Mutations in a minibinder against a RelE/ParE family toxin

The target was a bacterial type II toxin-antitoxin system RelE/ParE family toxin.

Target sequence: MFTVIFHDEAEKEFTALPAAIRAKMARLLMKLEANPRQLREPDTKPLGNGLFEIRTMGADIARGIWVYQSGERIFLLRIFIKKSPKTPPAEIDQALRRLKEMQDEI

Starting binder sequence: SRPARRKARRLERMRRSNELRFSVAHGMYVDLAQSGNLDLARRFGPKVIRARNKFINARRTEQEFLASQ

Backbone model:
Amino acid sequence: MFTVIFHDEAEKEFTALPAAIRAKMARLLMKLEANPRQLREPDTKPLGNGLFEIRTMGADIARGIWVYQSGERIFLLRIFIKKSPKTPPAEIDQALRRLKEMQDEI
Amino acid sequence: SRPARRKARRLERMRRSNELRFSVAHGMYVDLAQSGNLDLARRFGPKVIRARNKFINARRTEQEFLASQ
């Protein structure tokens, strides 16, 4: 069992999602907490740099960028609505900056 | 002290994350029950209970640490 911990800005991004999309993302995050290995493409995929993407399916796809941490923790770093087929490099860079912020708190 | 402030911040983040997850899980349960999806609501109930317990535990851990400072 893992614990998903939101970066402060990712928390705001999650709460700002439209209600239907937010419910789908919440359901995926519950699966992620229970067992990340139960998720496969298309629900999740590696992004490099140790980062993973989780995504909702259907219209108005939301994506989340997450990473494993020690102690059965998962940091959820970024949530956004899909605007393109691929995750833009800028989203990866932002997620890495947020990861550093959370790691510096330890 | 600096280590105590870092721990307080870490516990706050844990509590807020679990609080958010419980709030959303509870809302999903209520929506299922109000829409007449009673079998789905019943099967979803254990997930809501687990989320509530994680939130309550995180809140208690934070409160106990802060009271000890």
């Amino acid at each position: 069992m893992f614990t998903v911990i939101f970066h402060d800005e990712a928390e705001k991004e999650f709460t700002a999602l439209p209600a239907a999309i937010r419910a789908k993302m919440a359901r995926l995050l519950m699966k992620l907490e229970a067992n990340p290995r139960q998720l496969r493409e298309p629900d999740t995929k590696p992004l490099g740099n140790g980062l993973f993407e989780i995504r909702t399916m259907g219209a108005d796809i939301a994506r989340g960028i997450w990473v494993y941490q020690s102690g059965e923790r998962i940091f959820l770093l970024r949530i956004f609505i899909k605007k393109s087929p691929k995750t833009p490099p800028a989203e990866i860079d932002q997620a890495l900056r947020r990861l550093k912020e959370m790691q510096d708190e330890i | 002290s600096r280590p105590a402030r870092r721990k307080a911040r870490r516990l706050e983040r844990m509590r807020r994350s679990n609080e958010l997850r419980f709030s959303v899980a509870h809302g999903m349960y209520v929506d299922l029950a109000q829409s007449g999806n009673l079998d789905l609501a019943r099967r979803f109930g254990p997930k809501v209970i687990r989320a509530r317990n994680k939130f309550i535990n995180a809140r208690r851990t934070e409160q106990e640490f802060l009271a000890s400072q």

Every structure and every statement about binding came from prediction, not measurement.

Step 1. Two mutations in the binder's first helix, S to F at position 17 and M to Q at position 28, weakened predicted binding. Neither this variant nor the starting design could be placed reliably on the target, so no contacts explained the result, and the two mutations could not be judged separately. The starting design remained the baseline.

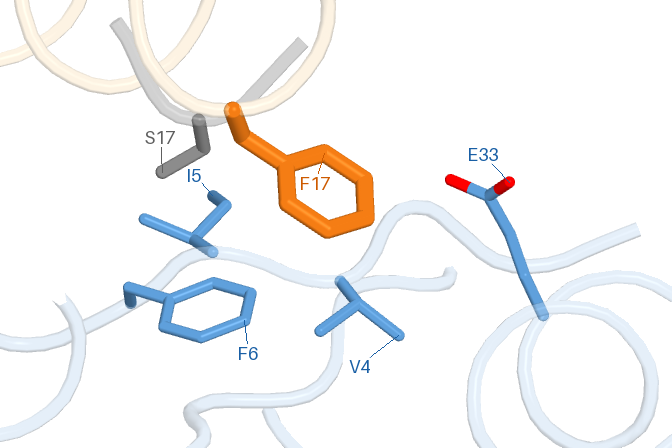
S to F at binder position 17, with the old side chain in gray, the new one in orange and target V4, I5, F6 and E33 in blue. Only one of the repeated predictions is pictured each time, with dashes for its possible hydrogen bonds; the discussion ignores those that don't recur across predictions.

Step 2. With R to K at position 16, also in the first helix, predicted affinity decreased. Again there was no dependable model of the complex. Since lysine kept the positive charge, the loss suggested a need for arginine's longer reach or its broad, hydrogen-bonding guanidinium group. The binder kept R16.

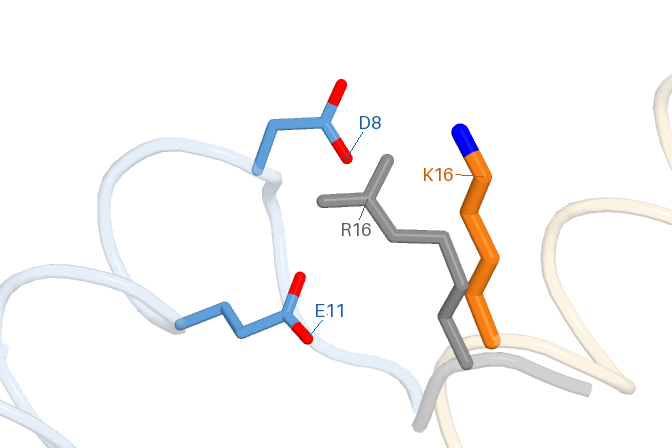
R to K at binder position 16, shown with target D8 and E11.

Step 3. The mutation L to E at position 40, in the second helix, increased predicted affinity. The binder now took up a well-defined position, in which its E40 just reached target R27. An acidic side chain plausibly suited that positive neighbor better than leucine had, although so light a contact was only a partial explanation. This variant became the baseline.

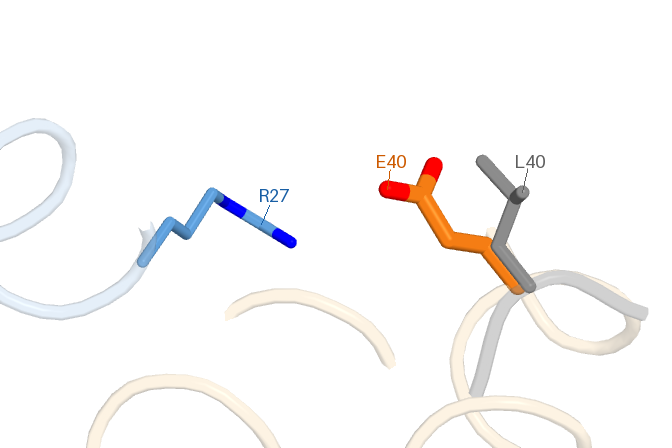
L to E at binder position 40, shown with target R27.

Step 4. Changing L to M at position 20, in the first helix, was predicted to be harmful. Binder L20 had rested against target F6 and F14, whereas the methionine variant had no reliable placement. Both side chains are hydrophobic, so the aromatic pair may have favored leucine's compact, branched shape over a more flexible chain. L20 stayed.

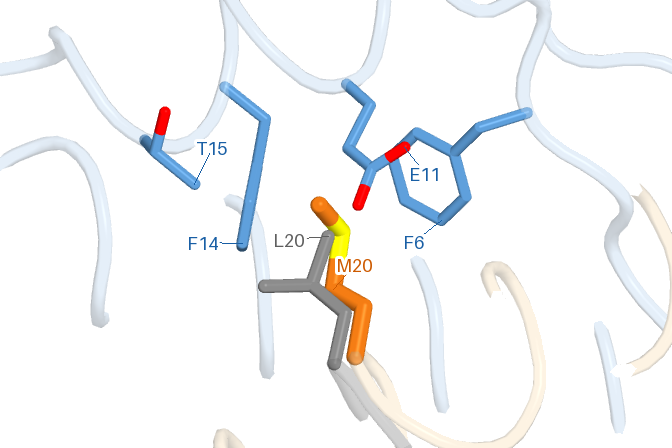
L to M at binder position 20, with target F6, E11, F14 and T15.

Step 5. Predicted affinity was lower after M to V at position 28. The methionine had lain against target R27, and valine met both A23 and R27 on the same target helix, so the contacts alone did not explain the decrease. Valine's branching close to the backbone, which helices tolerate poorly, may have contributed. The baseline was unchanged.

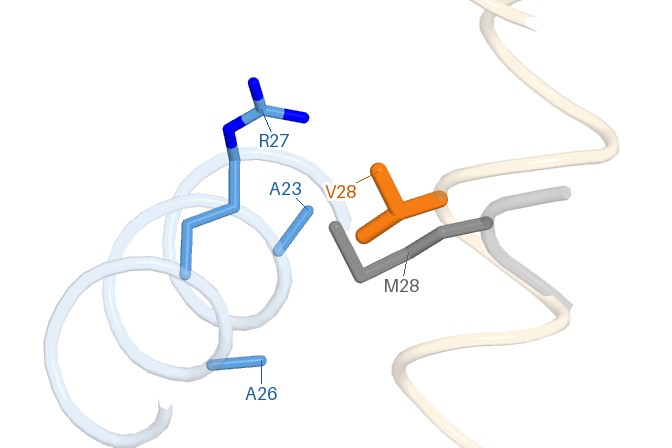
V in place of M at binder position 28, with target A23, A26 and R27.

Step 6. The variant with M to F at position 28 was expected to be a weaker binder. Methionine's contact with target R27 gave way to a complex too uncertain to interpret. With both a short, branched side chain and a rigid ring disfavored, the site appeared to suit a slender, adaptable one. M28 was retained.

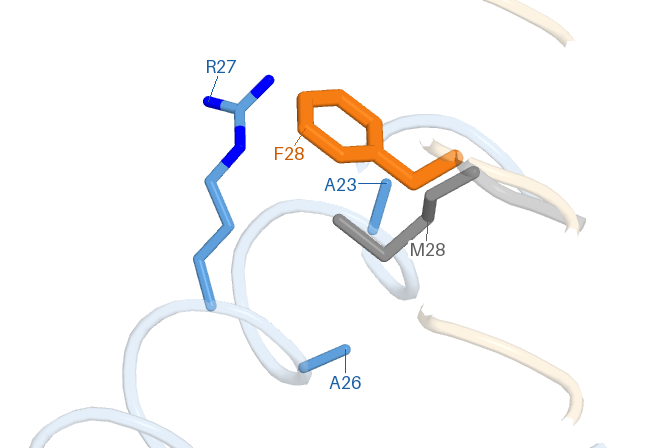
F in place of M at binder position 28, with target A23, A26 and R27.

Step 7. On changing R to Q at position 16, predicted affinity decreased sharply. Binder R16 had formed salt bridges with target D8 and E11, and the glutamine variant could not be positioned with confidence. Glutamine can donate hydrogen bonds but is shorter and uncharged. Together with the lysine result, this suggested that the acidic patch called for both the charge and the geometry of arginine, which was kept.

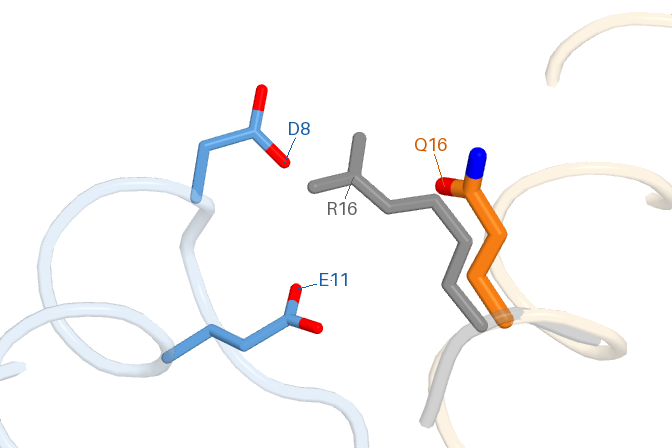
R to Q at binder position 16, shown with target D8 and E11.

Step 8. In the second helix, F to N at position 44 made predicted binding weaker. The phenylalanine ring had leaned on target M30, while asparagine made no lasting contact with the target. Aromatic rings pair well with methionine's sulfur-containing chain, and a small polar amide probably left that surface uncovered. The mutation was not carried forward.

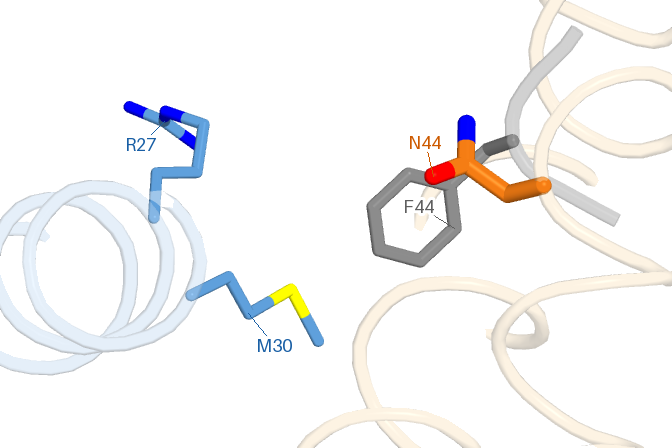
F to N at binder position 44, with target R27 and M30.

Step 9. The mutation L to W at position 32, in the first helix, was predicted to be harmless but brought no gain. Leucine had made no consistent target contact, and even the large indole only grazed target R27, suggesting a position at the margin of the interface. Elsewhere, binder R16 lost its salt bridge to target D8 without evident cost. The baseline kept L32.

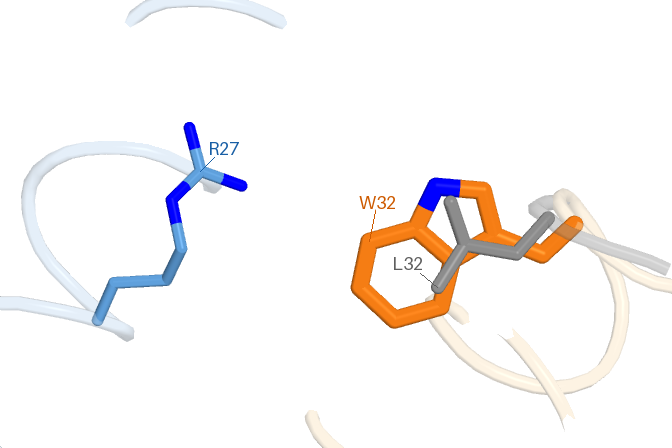
L to W at binder position 32, shown with target R27.

Step 10. With R to V at position 21, in the first helix, predicted binding was much stronger. Arginine had lain against target E33 and formed a salt bridge with it, whereas valine only brushed target F6, M30 and E33. Around it, however, binder S17 gained contact with target I5, binder V24 with target R22, and binder A25 with target M30, although the bridge from binder R16 to target D8 was lost. Removing a long, charged side chain from a largely nonpolar site probably let the helix settle more closely. The variant became the baseline.

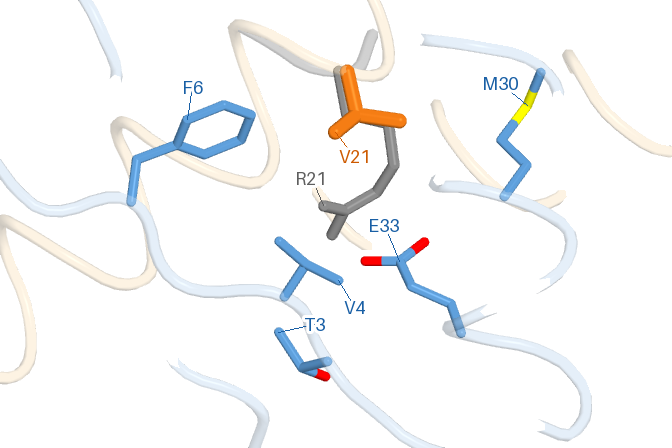
R to V at binder position 21, with target T3, V4, F6, M30 and E33.

Step 11. Predicted affinity was higher after R to L at position 13, in the first helix. Arginine had touched target I5 and M102, hydrogen-bonded to the backbone of F6, and formed salt bridges with D8 and E105. Leucine simply rested on target I5 and I106. Meanwhile, binder R6 gained hydrogen bonds to the target backbone at Q103 and D104, and binder R9 met target I106, while binder S17 lost contact with target I5. The arginine's polar contacts may have been worth less than the fit its removal allowed along the target's C-terminal end. L13 entered the baseline.

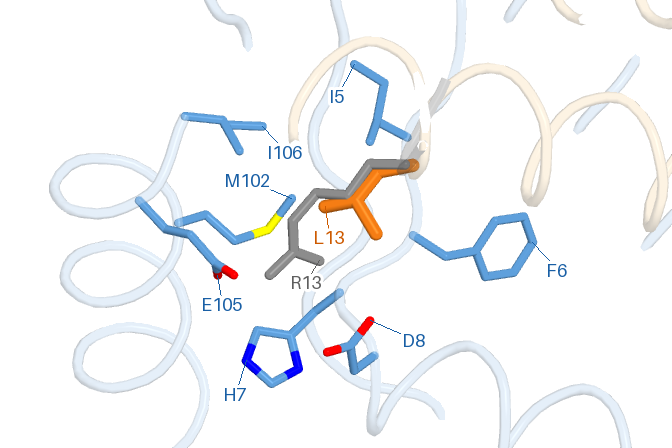
R to L at binder position 13, with target I5, F6, D8, M102, E105 and I106.

Step 12. Together, L to M at position 13 and S to L at position 17 made predicted binding much weaker. In the baseline, L13 had contacted target I5 and I106, and S17 had sat against target F6, hydrogen-bonded to its backbone. The variant gave no trustworthy arrangement. Leucine at position 17 added bulk and lacked serine's hydroxyl, a plausible cause, but its effect could not be separated from that of the methionine. Neither mutation was kept.

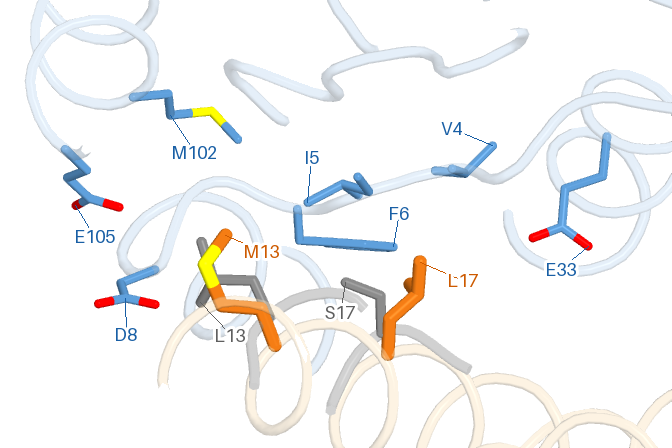
L to M at binder position 13 and S to L at position 17, with target I5, F6, D8 and M102.

Step 13. The pairing of V to L at position 21 with L to M at position 32 was predicted to be helpful. Valine had by then been resting on target M30, and the longer leucine reached target F6, A26 and L29. Position 32 only skimmed target R27 before and after, while binder K54 gained a hydrogen bond to target T3. Better filling of the hydrophobic site at position 21 was the likelier explanation, though neither mutation was tested alone. Both joined the baseline.

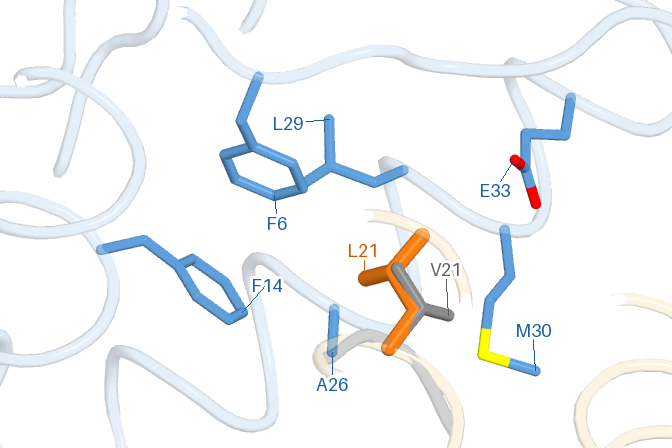
V to L at binder position 21, with target F6, F14, A26, L29, M30 and E33.

Step 14. Changing K to T at position 47, in the second helix, left predicted affinity about the same. Both residues lay against target M30, so that contact apparently needed neither lysine's charge nor its length. Binder R9 gained packing against target E105, and binder E40 lost the salt bridge it had come to form with target R27. The baseline retained K47.

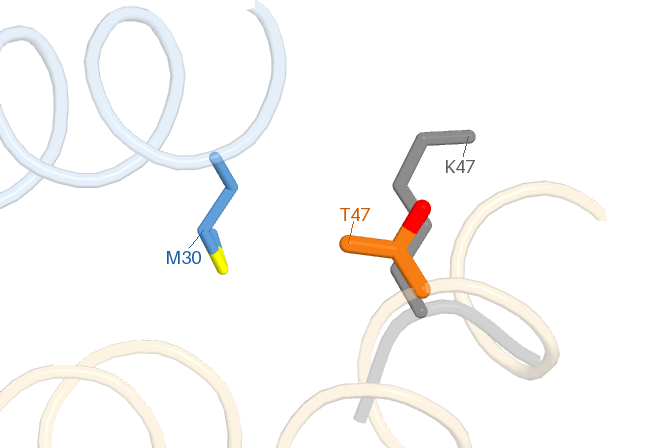
K to T at binder position 47, shown with target M30.

Step 15. Predicted binding was essentially unchanged by L to M at position 21. Methionine preserved the contacts with target F6 and L29 and exchanged A26 for F14 and M30. Binder R9 gained packing on target E105, while binder V24, A25 and K54 lost their respective contacts with target A26, M30 and T3. The site seemed to accept either nonpolar chain, with gains and losses roughly balancing. L21 stayed.

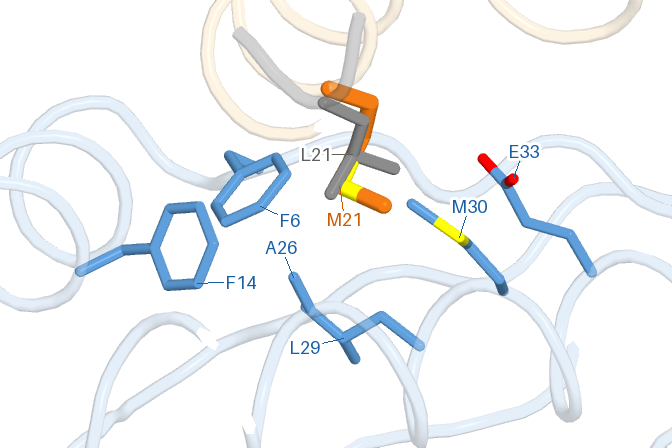
L to M at binder position 21, with target F6, F14, A26, L29, M30 and E33.

Step 16. The combination of A to S at position 25, in the first helix, and K to G at position 54, in the second, was predicted to be harmless. Serine maintained alanine's contact with target M30. Glycine gave up lysine's hydrogen bond to target T3 and salt bridge with target E33. Binder L21 and V24 also lost touch with target A26, while binder R9 gained packing on target E105. The lysine's polar contacts thus appeared dispensable, perhaps because water competed for them. With no net gain, the baseline stood.

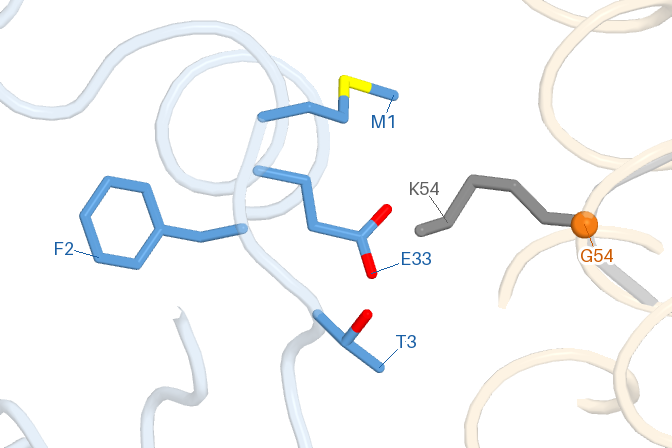
K to G at binder position 54, with target M1, F2, T3 and E33.

Step 17. A variant carrying S to V at position 17 and L to R at position 21 was expected to be a far weaker binder. Serine had hydrogen-bonded to the backbone of target F6, and leucine had nestled among target F6, A26 and L29. The new contacts could not be modelled reliably. Returning a charge to that nonpolar site was probably costly, in keeping with step 10, but losing the serine could also have contributed. Both mutations were set aside.

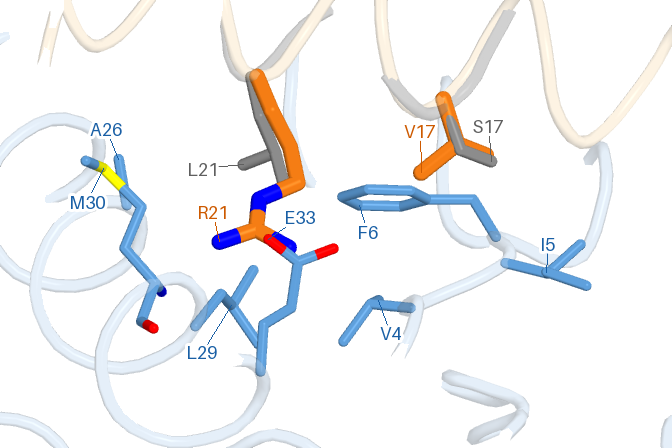
S to V at binder position 17 and L to R at position 21, overlaid on the baseline's pose, with target F6, A26, L29, M30 and E33.

Step 18. After S replaced leucine in the mutation L to S at position 13, predicted affinity held about level. Leucine's packing against target I5 and I106 dwindled to a faint touch. Binder R9 gained a hydrogen bond to the backbone of target E105 but lost its salt bridge with target D8 and its contact with I106, and binder R6 no longer rested on target E105. This tolerance suggested that step 11 had owed more to removing arginine than to adding leucine. L13 remained in the baseline.

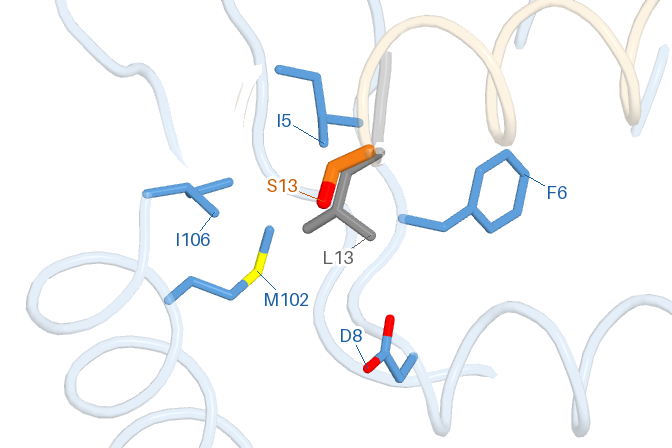
L to S at binder position 13, with target I5, F6, D8, M102 and I106.

Step 19. Near the start of the first helix, R to A at position 2 made no appreciable difference to predicted binding. Arginine had made only glancing contact with target D104, and alanine made none that persisted, so the position seemed to lie outside the working interface. The mutation was not adopted.

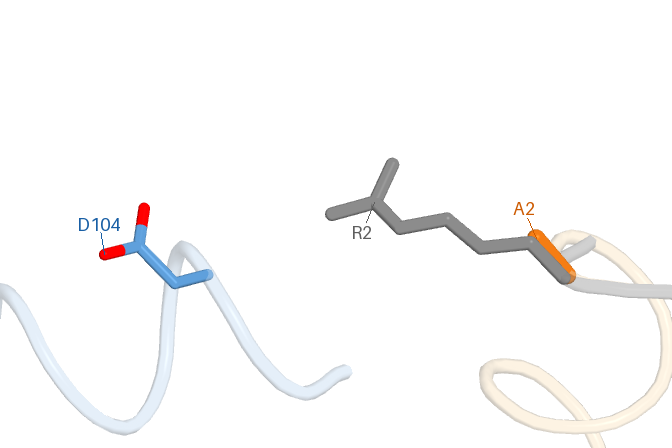
R to A at binder position 2, shown with target D104.

The best design was the baseline set in step 13, whose predicted affinity was far higher than that of the starting design and whose interface was modelled with confidence. It carried R to L at position 13, R to L at position 21, L to M at position 32 and L to E at position 40.

Final binder sequence: SRPARRKARRLELMRRSNELLFSVAHGMYVDMAQSGNLDEARRFGPKVIRARNKFINARRTEQEFLASQ

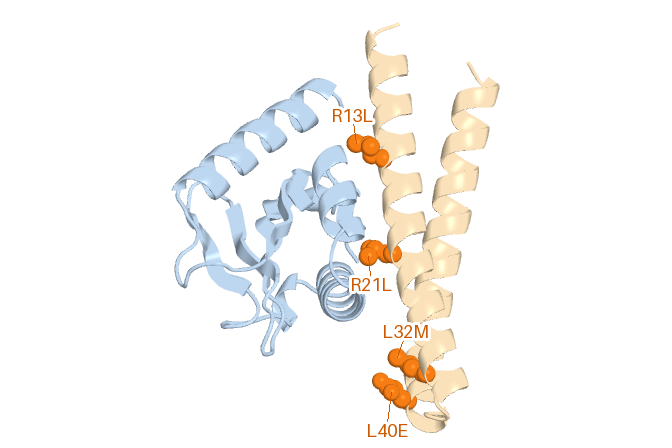
The whole final complex, with the target in pale blue, the binder in pale orange and the side chains that differ from the start as orange spheres.

Overall, the predictions favored a first helix with a nonpolar center, in which binder L20, L21 and V24 covered the target surface formed by F6, F14, A26 and L29. Position 21 suited leucine or methionine, and even valine was far preferable to arginine. Position 20 favored leucine over methionine, while position 28, against target A23 and R27, favored methionine over valine or phenylalanine. On the second helix, the models favored an aromatic residue at position 44 over target M30 and an acidic one at position 40 near target R27, although the salt bridge itself appeared expendable.

Among polar contacts, the clearest predicted need was for arginine at binder position 16, facing target D8 and E11, where neither lysine nor glutamine could stand in. Serine at position 17, bonded to the backbone of target F6, looked worth preserving, although larger residues there were only tried alongside other mutations. Binder R6, R9 and R10 engaged the target's C-terminal end but were never varied, and positions 2, 25, 32, 47 and 54 tolerated the replacements tried. The predictions favored avoiding arginine at positions 13 and 21, even though it formed salt bridges at both.